# Fitting a minibinder to Echinicola cytochrome c

This site on Echinicola cytochrome c mixes exposed hydrophobic side chains with charged and polar groups. The chemical problem is to cover the greasy parts without stranding polar groups that lose their water.

Target sequence: MIKAALTTVLVFTYLGWGAISLPPQDDLKASIKRGEEVYKDFCITCHMPDGKGVEGTFPPLAGADFLLEKRKESIHAIKYGLSGKISVNGQTYNNTMTNLRLYDDEVADVMNYILNTWGNKSTKKVTEKEVKNIEEGKPTAK

Starting binder, 89 residues: DDDDHRLRRLLRRLRVLYDVAQMMNLDGNQQMREALRLMERIMQRGHHDAAEFALEQFQQVLIAIQSGDSDDDDDDIEDFLEILRELDR

Folding the sequences together gives this model.
């Protein structure tokens, strides 16, 4: 994965003299691989290796309706932490997920891993830009 | 640089494991407190491979306790502590 990303950078510089182009776009598979390491480093002790969490304490990620249906809220939870009552697959959880102090690229990568592991499937890549655009505050006044 | 970045990541991982241990009420456990002191010394020595191995062992003990597969949490914590003592030598 890392070697493939480096090779891709070299190929992109080879493609054109007249195009000082945007940095190479990272692909979903590379993001998932990096996200696996982020999950192992920061998430696994609560959500467990199988993504099933701890019943009544830490919600599942595997097959989780919250994750799969509430993309922005899931990104926000990883980026800023989460407290208060939520429902996941019909079960109520009222614990605290601390702010893990992840960088925006780490949040994007771990989201792509979570969304594509344990039978979860999502082809819409989470990008660092999408994560950057998720703000901490409450929804703005209308 | 790479070494500074790796150390900062190791410290961020350790912070999460401290928070998890506190949520599990292990912060009052004497063996766990001694293990955390040893973790800090291992980190300060700058031997990143040893620090990473220690963090992996910390994760494994917390996972074992959380999953309920452990027969005796105190025995698992003592095994973790002994690993840290060996790394600290």
């Amino acid at each position: 994965m890392i070697k493939a990303a480096l090779t891709t950078v070299l190929v992109f510089t080879y493609l054109g003299w007249g195009a000082i182009s945007l940095p190479p776009q990272d692909d979903l598979k590379a993001s998932i691989k990096r996200g696996e390491e982020v999950y192992k480093d920061f998430c696994i002790t609560c959500h467990m290796p199988d993504g099933k969490g701890v019943e009544g304490t830490f919600p599942p990620l595997a097959g989780a309706d919250f994750l799969l249906e509430k993309r922005k809220e899931s990104i926000h939870a990883i980026k800023y932490g989460l407290s208060g009552k939520i429902s996941v697959n019909g079960q109520t959880y009222n614990n605290t997920m601390t702010n893990l102090r992840l960088y925006d690229d780490e949040v994007a990568d771990v989201m792509n891993y979570i969304l594509n592991t344990w039978g979860n499937k999502s082809t819409k890549k989470v990008t660092e830009k999408e994560v950057k655009n998720i703000e901490e505050g409450k929804p703005t006044a209308k | 640089d790479d070494d500074d970045h790796r150390l900062r990541r190791l410290l961020r991982r350790l912070r999460v494991l401290y928070d998890v241990a506190q949520m599990m009420n292990l912060d009052g456990n004497q063996q766990m407190r001694e293990a955390l002191r040893l973790m800090e010394r291992i980190m300060q020595r700058g031997h990143h491979d040893a620090a990473e191995f220690a963090l992996e062992q910390f994760q494994q003990v917390l996972i074992a306790i959380q999953s309920g597969d452990s027969d005796d949490d105190d025995d698992d914590i003592e095994d973790f502590l002994e690993i840290l003592r060996e790394l600290d030598r």

All structures and effects here come from computational prediction, not measurement.

Binder helix 1 initially lies across target Asp41, Phe42 and Leu100, while helix 3 meets target Ile44, Thr45 and Met48. Each variant is built on and compared with the current lead, beginning with this design.

## 1. V20T/I63L

V20T/I63L appears to have no effect on predicted binding. On helix 1, binder Val20 only grazes target Thr45 and Cys46, whereas Thr20 hydrogen-bonds to the former and packs against the latter. On helix 3, Leu63 keeps target Thr45 but trades Ile44 and Pro49 for Met48. Gains and losses may cancel, and neither edit is kept.

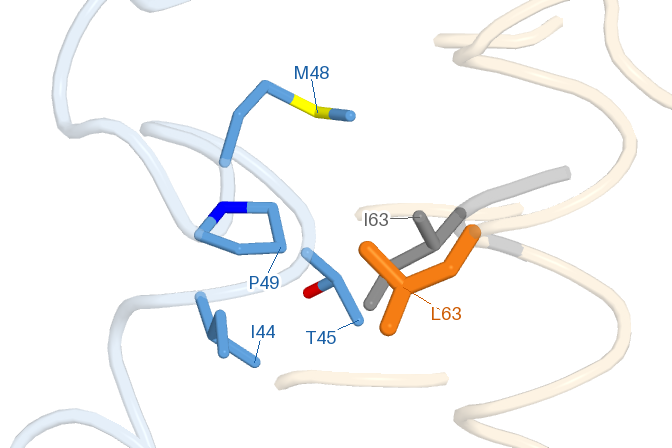
I63L beside target Ile44, Thr45, Met48 and Pro49, with the old side chain gray, the new one orange and target residues blue. The close-ups each come from a single predicted structure, whose polar contacts are dashed; the text goes by what most predictions agree on, which may be fewer bonds.

## 2. R12Q/V16I

R12Q/V16I is likely on par with the current lead in modelled affinity. Binder Gln12 loses arginine's salt bridge to target Glu106 and its Tyr103 contact, but hydrogen-bonds to the backbone of Leu100 and Arg101, perhaps compensating. Binder Ile16 covers target Phe42 and Leu100 as valine does. The lead stands.

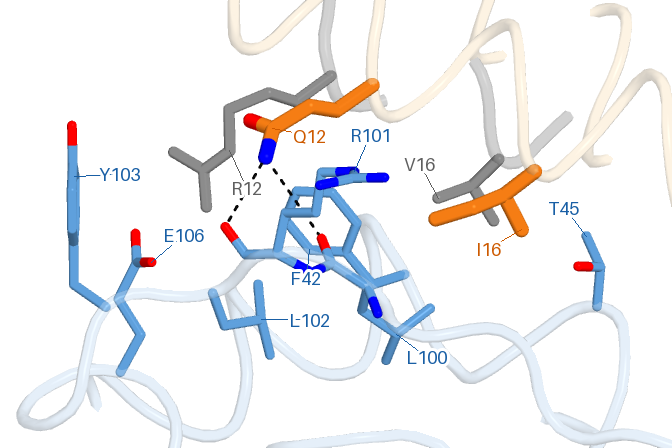
R12Q/V16I near target Phe42, Leu100, Arg101 and Glu106.

## 3. Q66L/S67R

The affinity prediction for Q66L/S67R is an improvement. Binder Gln66 hydrogen-bonds to the backbone of target Thr45 and touches Met48 and Val54; Leu66 instead nestles against Met48 and Phe58. Binder Ser67 hardly reaches target Met48, while Arg67 lies against it and forms a salt bridge with Asp50. Better hydrophobic coverage is a plausible cause, though the edits cannot be separated. Both carry forward.

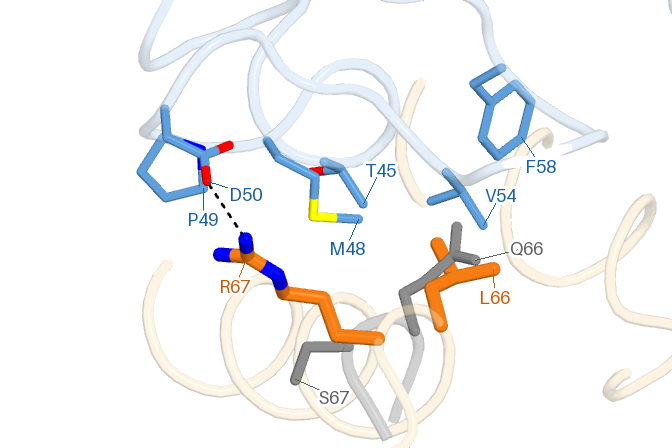
Q66L/S67R near target Met48, Asp50 and Phe58.

## 4. Q59N/I63A

If we introduce Q59N/I63A, we should expect looser binding. On helix 3, Asn59 exchanges glutamine's hydrogen bond to the target Lys40 backbone for one to Thr45. Binder Ala63 retains target Met48 but loses Thr45, and the Leu66 contact with Met48 and Arg67 bridge to Asp50 also disappear. Alanine may leave this patch underfilled. Both edits are dropped.

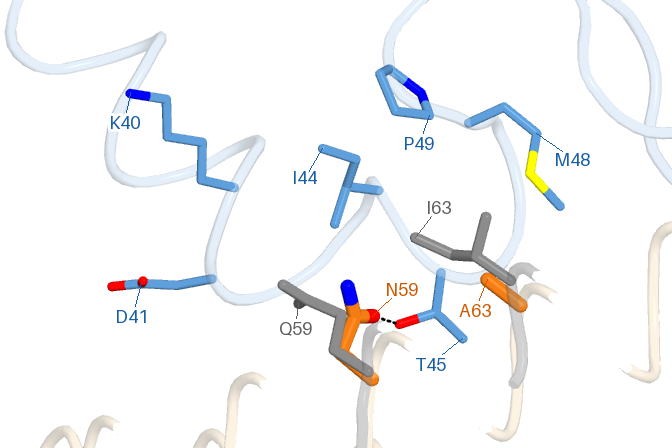
Q59N/I63A near target Lys40, Ile44, Thr45 and Met48.

## 5. V16I/I63F

One would expect V16I/I63F to bind much more weakly than the current lead. Binder Ile16 loses target Phe42 here, while Phe63 adds target Ile44 and Pro49 to isoleucine's contacts. Since V16I was tolerated alongside R12Q, suspicion falls on the rigid ring, which may fit poorly despite touching more. The pair is discarded.

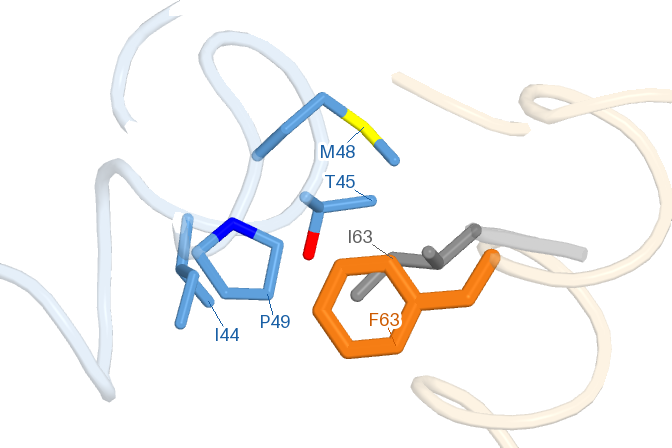
I63F beside target Ile44, Thr45, Met48 and Pro49.

## 6. V16I/I63T

For the binder carrying V16I/I63T, association is predicted to be strongly disfavored. Ile16 keeps valine's contacts this time, but the smaller, polar Thr63 loses target Thr45. Binder Leu17 and Leu62 also leave target Thr45, and Leu66 leaves Met48. This suggests that Ile63 supports the packing around it, and it stays in the lead, as does Val16.

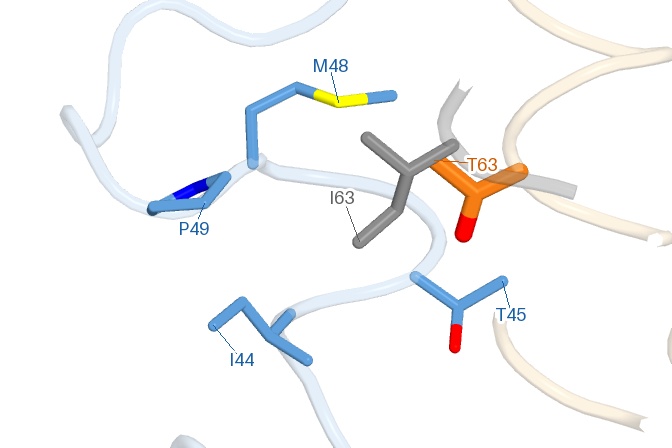
I63T beside target Ile44, Thr45, Met48 and Pro49.

## 7. R13Y/I63N

R13Y/I63N appears to impair predicted binding severely. The edits remove binder Arg13's salt bridge to target Asp41 and put an amide where Ile63 covers target Thr45 and Met48. No reliable bound arrangement emerges, so the new contacts are unknown and either edit could be responsible. Neither is kept.

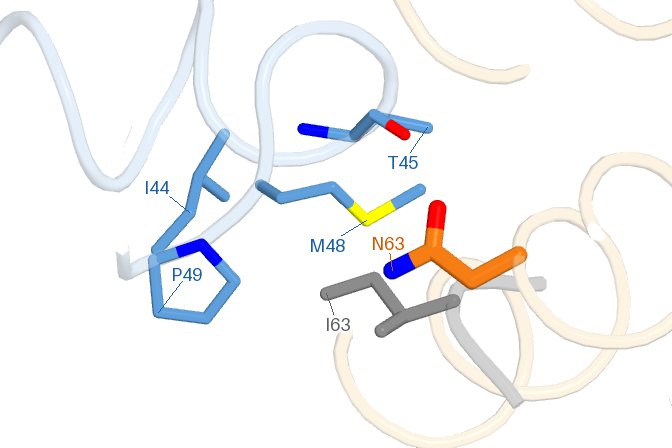
I63N with target Ile44, Thr45, Met48 and Pro49.

## 8. R12L/R13H

R12L/R13H likely matches the current lead in computed affinity. Binder Leu12 stays on target Phe42 without the Glu106 salt bridge, and His13 replaces the bridge to target Asp41 with a hydrogen bond to its backbone. Binder Arg8 meanwhile picks up target Arg101 and Tyr103, which may offset the losses. The lead is unchanged.

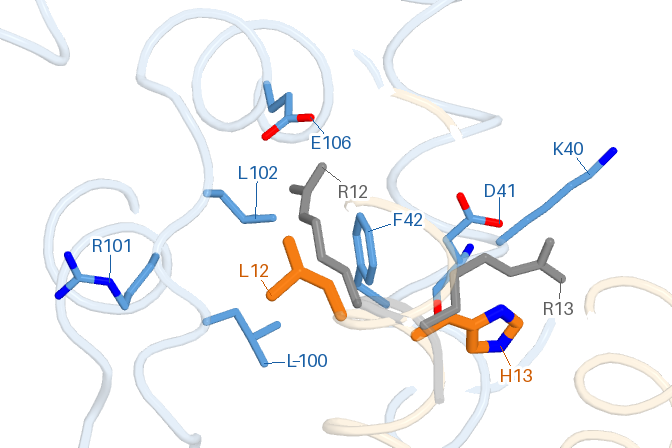
R12L/R13H near target Asp41, Phe42 and Glu106.

## 9. L66I/R67K

The affinity prediction for L66I/R67K shows no departure from the current lead. Binder Ile66 keeps target Met48 and Phe58 and adds Thr45. Lys67 still rests on target Met48 but forms no bridge to Asp50, hinting that packing matters more here than that charge pair. Leu66 and Arg67 remain.

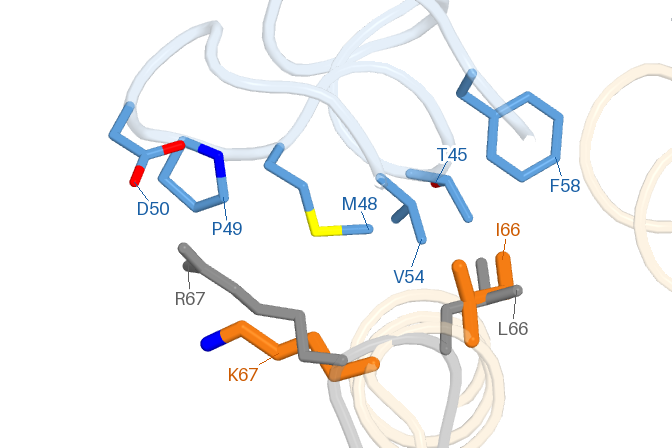
L66I/R67K near target Thr45, Met48, Asp50 and Phe58.

## 10. L62Q/L66M

With L62Q/L66M, what we expect to see is looser binding. On helix 3, Gln62 touches target Thr45 as leucine does, and Met66 adds target Val54 to Met48 and Phe58. The contacts don't explain the decline, though partly burying an amide or ordering a flexible methionine could be costly. Both leucines stay.

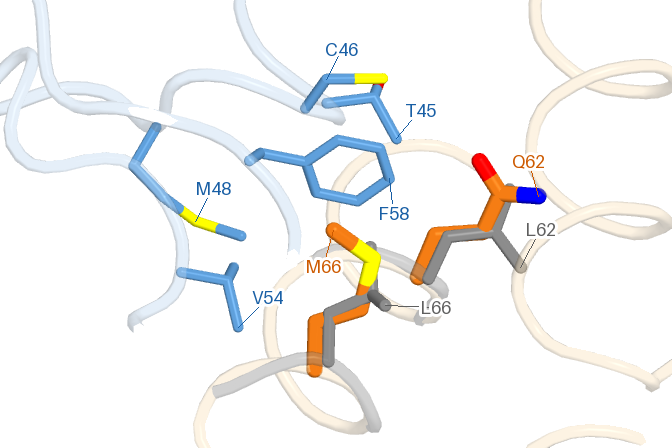
L62Q/L66M near target Thr45, Met48, Val54 and Phe58.

## 11. Q59S/D75E

One would expect Q59S/D75E to bind about as tightly as the current lead. Binder Ser59 gives up the target Lys40 backbone and Ile44 for a hydrogen bond to Thr45, seemingly an even trade. Binder position 75, on helix 4, makes no lasting target contact either way. The pair is not adopted.

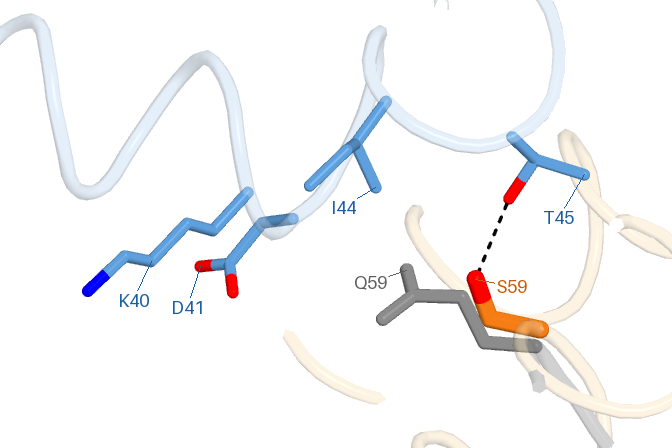
Q59S near target Lys40, Ile44 and Thr45.

## 12. R13G/R67H

For the binder carrying R13G/R67H, modelled association is heavily disfavored. Gly13 scarcely reaches target Asp41 and Phe42, His67 keeps target Met48 without bridging to Asp50, and binder Arg9 loses target Glu106. Earlier variants tolerated losing the bridges at 13 and 67, so glycine's missing bulk and poor helix propensity are plausible culprits. Both arginines stay.

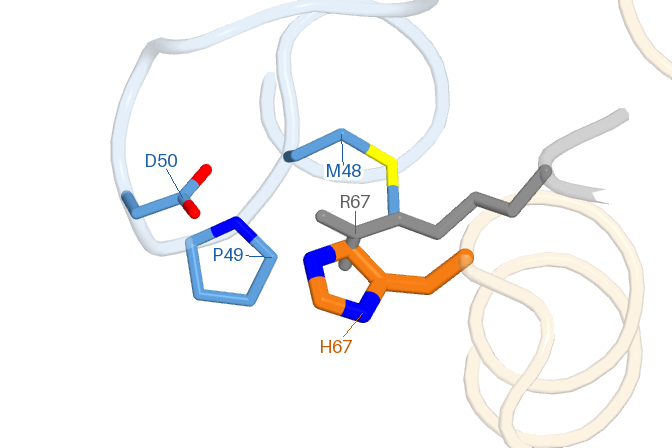
R67H beside target Met48, Pro49 and Asp50.

## 13. R9Y/V16T

R9Y/V16T appears to leave predicted binding unchanged. On helix 1, Tyr9 gives up arginine's salt bridges to target Asp41 and Glu106, but hydrogen-bonds to Asp41 and still covers Phe42. Binder Thr16, similar in shape to valine, keeps target Phe42 and Leu100. Preserved packing may explain the tie, and the lead stands.

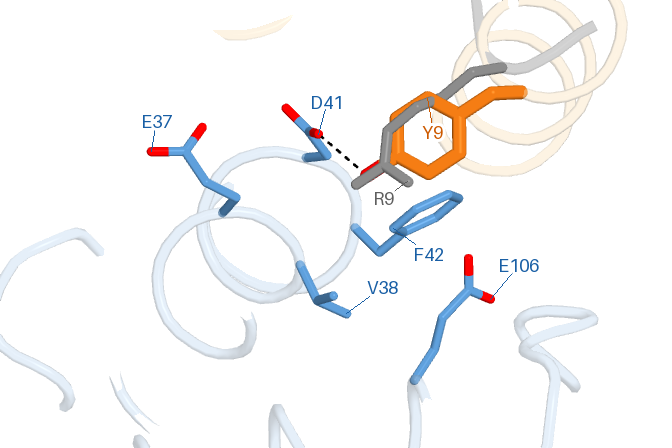
R9Y near target Asp41, Phe42 and Glu106.

## 14. L17Y/Q59Y

L17Y/Q59Y is predicted to bind far more loosely than the current lead. Both tyrosines contact target Thr45, as Leu17 did, and the hydrogen bond from binder Gln59 to the target Lys40 backbone is lost. Binder Val20, Leu62 and Ile63 all lose target Thr45, suggesting that the rings crowd them out. Neither edit is kept.

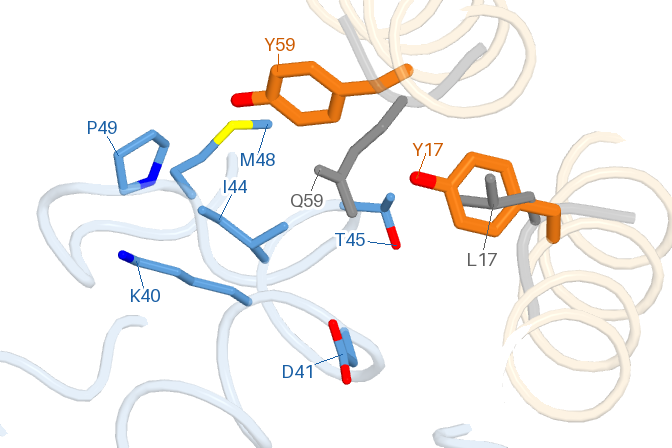
L17Y/Q59Y near target Lys40, Ile44 and Thr45.

## 15. R8D/V16H

For R8D/V16H, the affinity prediction is an improvement over the current lead. Binder Arg8 has no consistent partner, whereas Asp8 hydrogen-bonds to target Tyr103. His16 preserves valine's packing on target Phe42 and Leu100 and adds a hydrogen bond to the Phe42 backbone. Binder Arg12 also engages target Arg101. Adding polar contacts while keeping Phe42 covered probably helps, and both edits carry forward with shared credit.

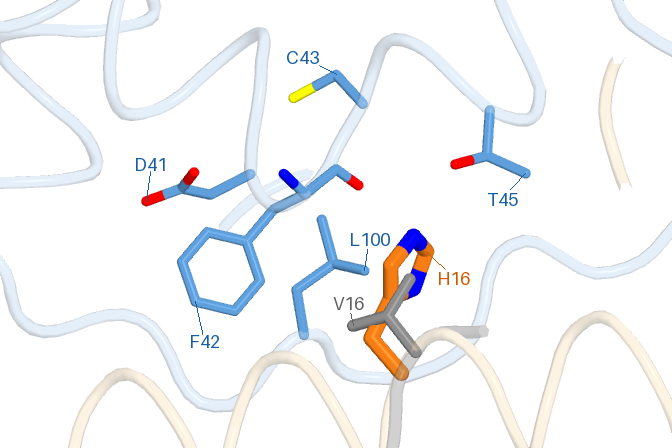
V16H beside target Phe42 and Leu100.

## 16. G46S/Q59S

If we introduce G46S/Q59S, the prediction is tighter binding. Binder position 46 lies in a loop and has no stable target contact before or after. Ser59 keeps the hydrogen bond to target Thr45 that Gln59 makes in this lead, shedding Lys40 and Ile44, while binder Ile63 regains target Met48. Q59S was neutral alongside D75E, so the gain may depend on the loop edit or the newer background; the contacts don't settle it. Both edits are kept.

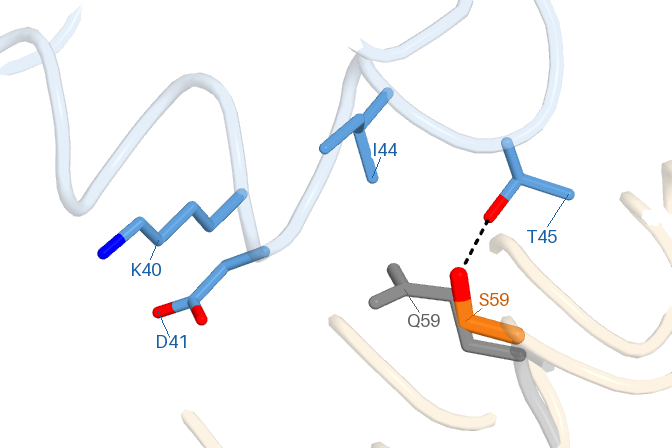
Q59S near target Lys40, Ile44 and Thr45.

## 17. V20I/E56D

One would expect V20I/E56D to bind just as tightly as the current lead. Binder Ile20 adds target Thr45 to valine's Cys46 contact. On helix 3, Asp56 forms a salt bridge to target Lys40 that Glu56 lacked, as does binder Glu52. However, binder Arg13 now sits near that same positive charge, possibly cancelling the benefit. Neither edit is adopted.

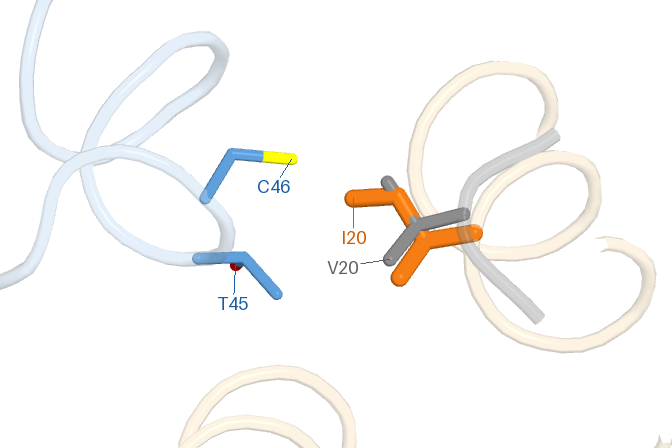
V20I beside target Thr45 and Cys46.

## What this target wants

The best design is variant 16, carrying R8D/V16H/G46S/Q59S/Q66L/S67R. It is predicted to bind far better than the start, with a confidently modelled interface.

Final sequence: DDDDHRLDRLLRRLRHLYDVAQMMNLDGNQQMREALRLMERIMQRSHHDAAEFALEQFSQVLIAILRGDSDDDDDDIEDFLEILRELDR

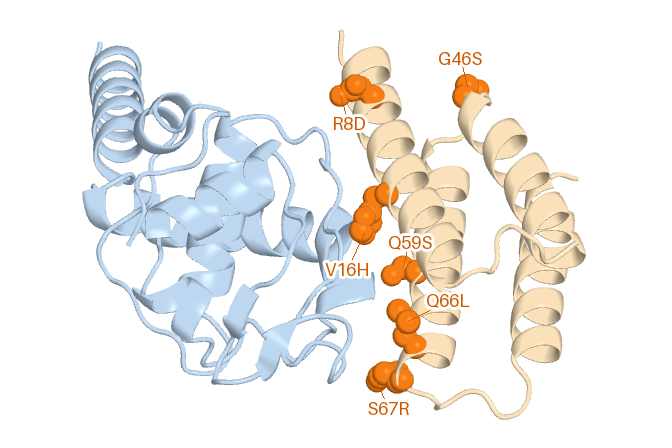
The final complex, with the target pale blue, the binder pale orange and side chains that differ from the start as orange spheres.

The predictions favor snug aliphatic packing over target Thr45, Met48 and Phe58. Binder position 63 looks the most demanding: isoleucine or leucine fits, while every variant with a smaller, polar or aromatic residue there declines. They favor leucine or isoleucine at 66, leucine at 17 and 62, and a long side chain at 67 resting on target Met48. A small serine at 59 suffices to hydrogen-bond to target Thr45.

On helix 1, they favor covering target Phe42 while satisfying nearby polar groups, with binder His16 reaching its backbone and Asp8 meeting target Tyr103. Binder Arg9, Arg12 and Arg13 complement target Asp41 and Glu106, but each can be replaced in some combination that preserves packing or hydrogen bonding.

Since all edits came in pairs, individual assignments remain inferences. On that footing, the predictions argue against glycine at binder position 13, crowding target Thr45 with aromatic rings, and counting on extra salt bridges alone.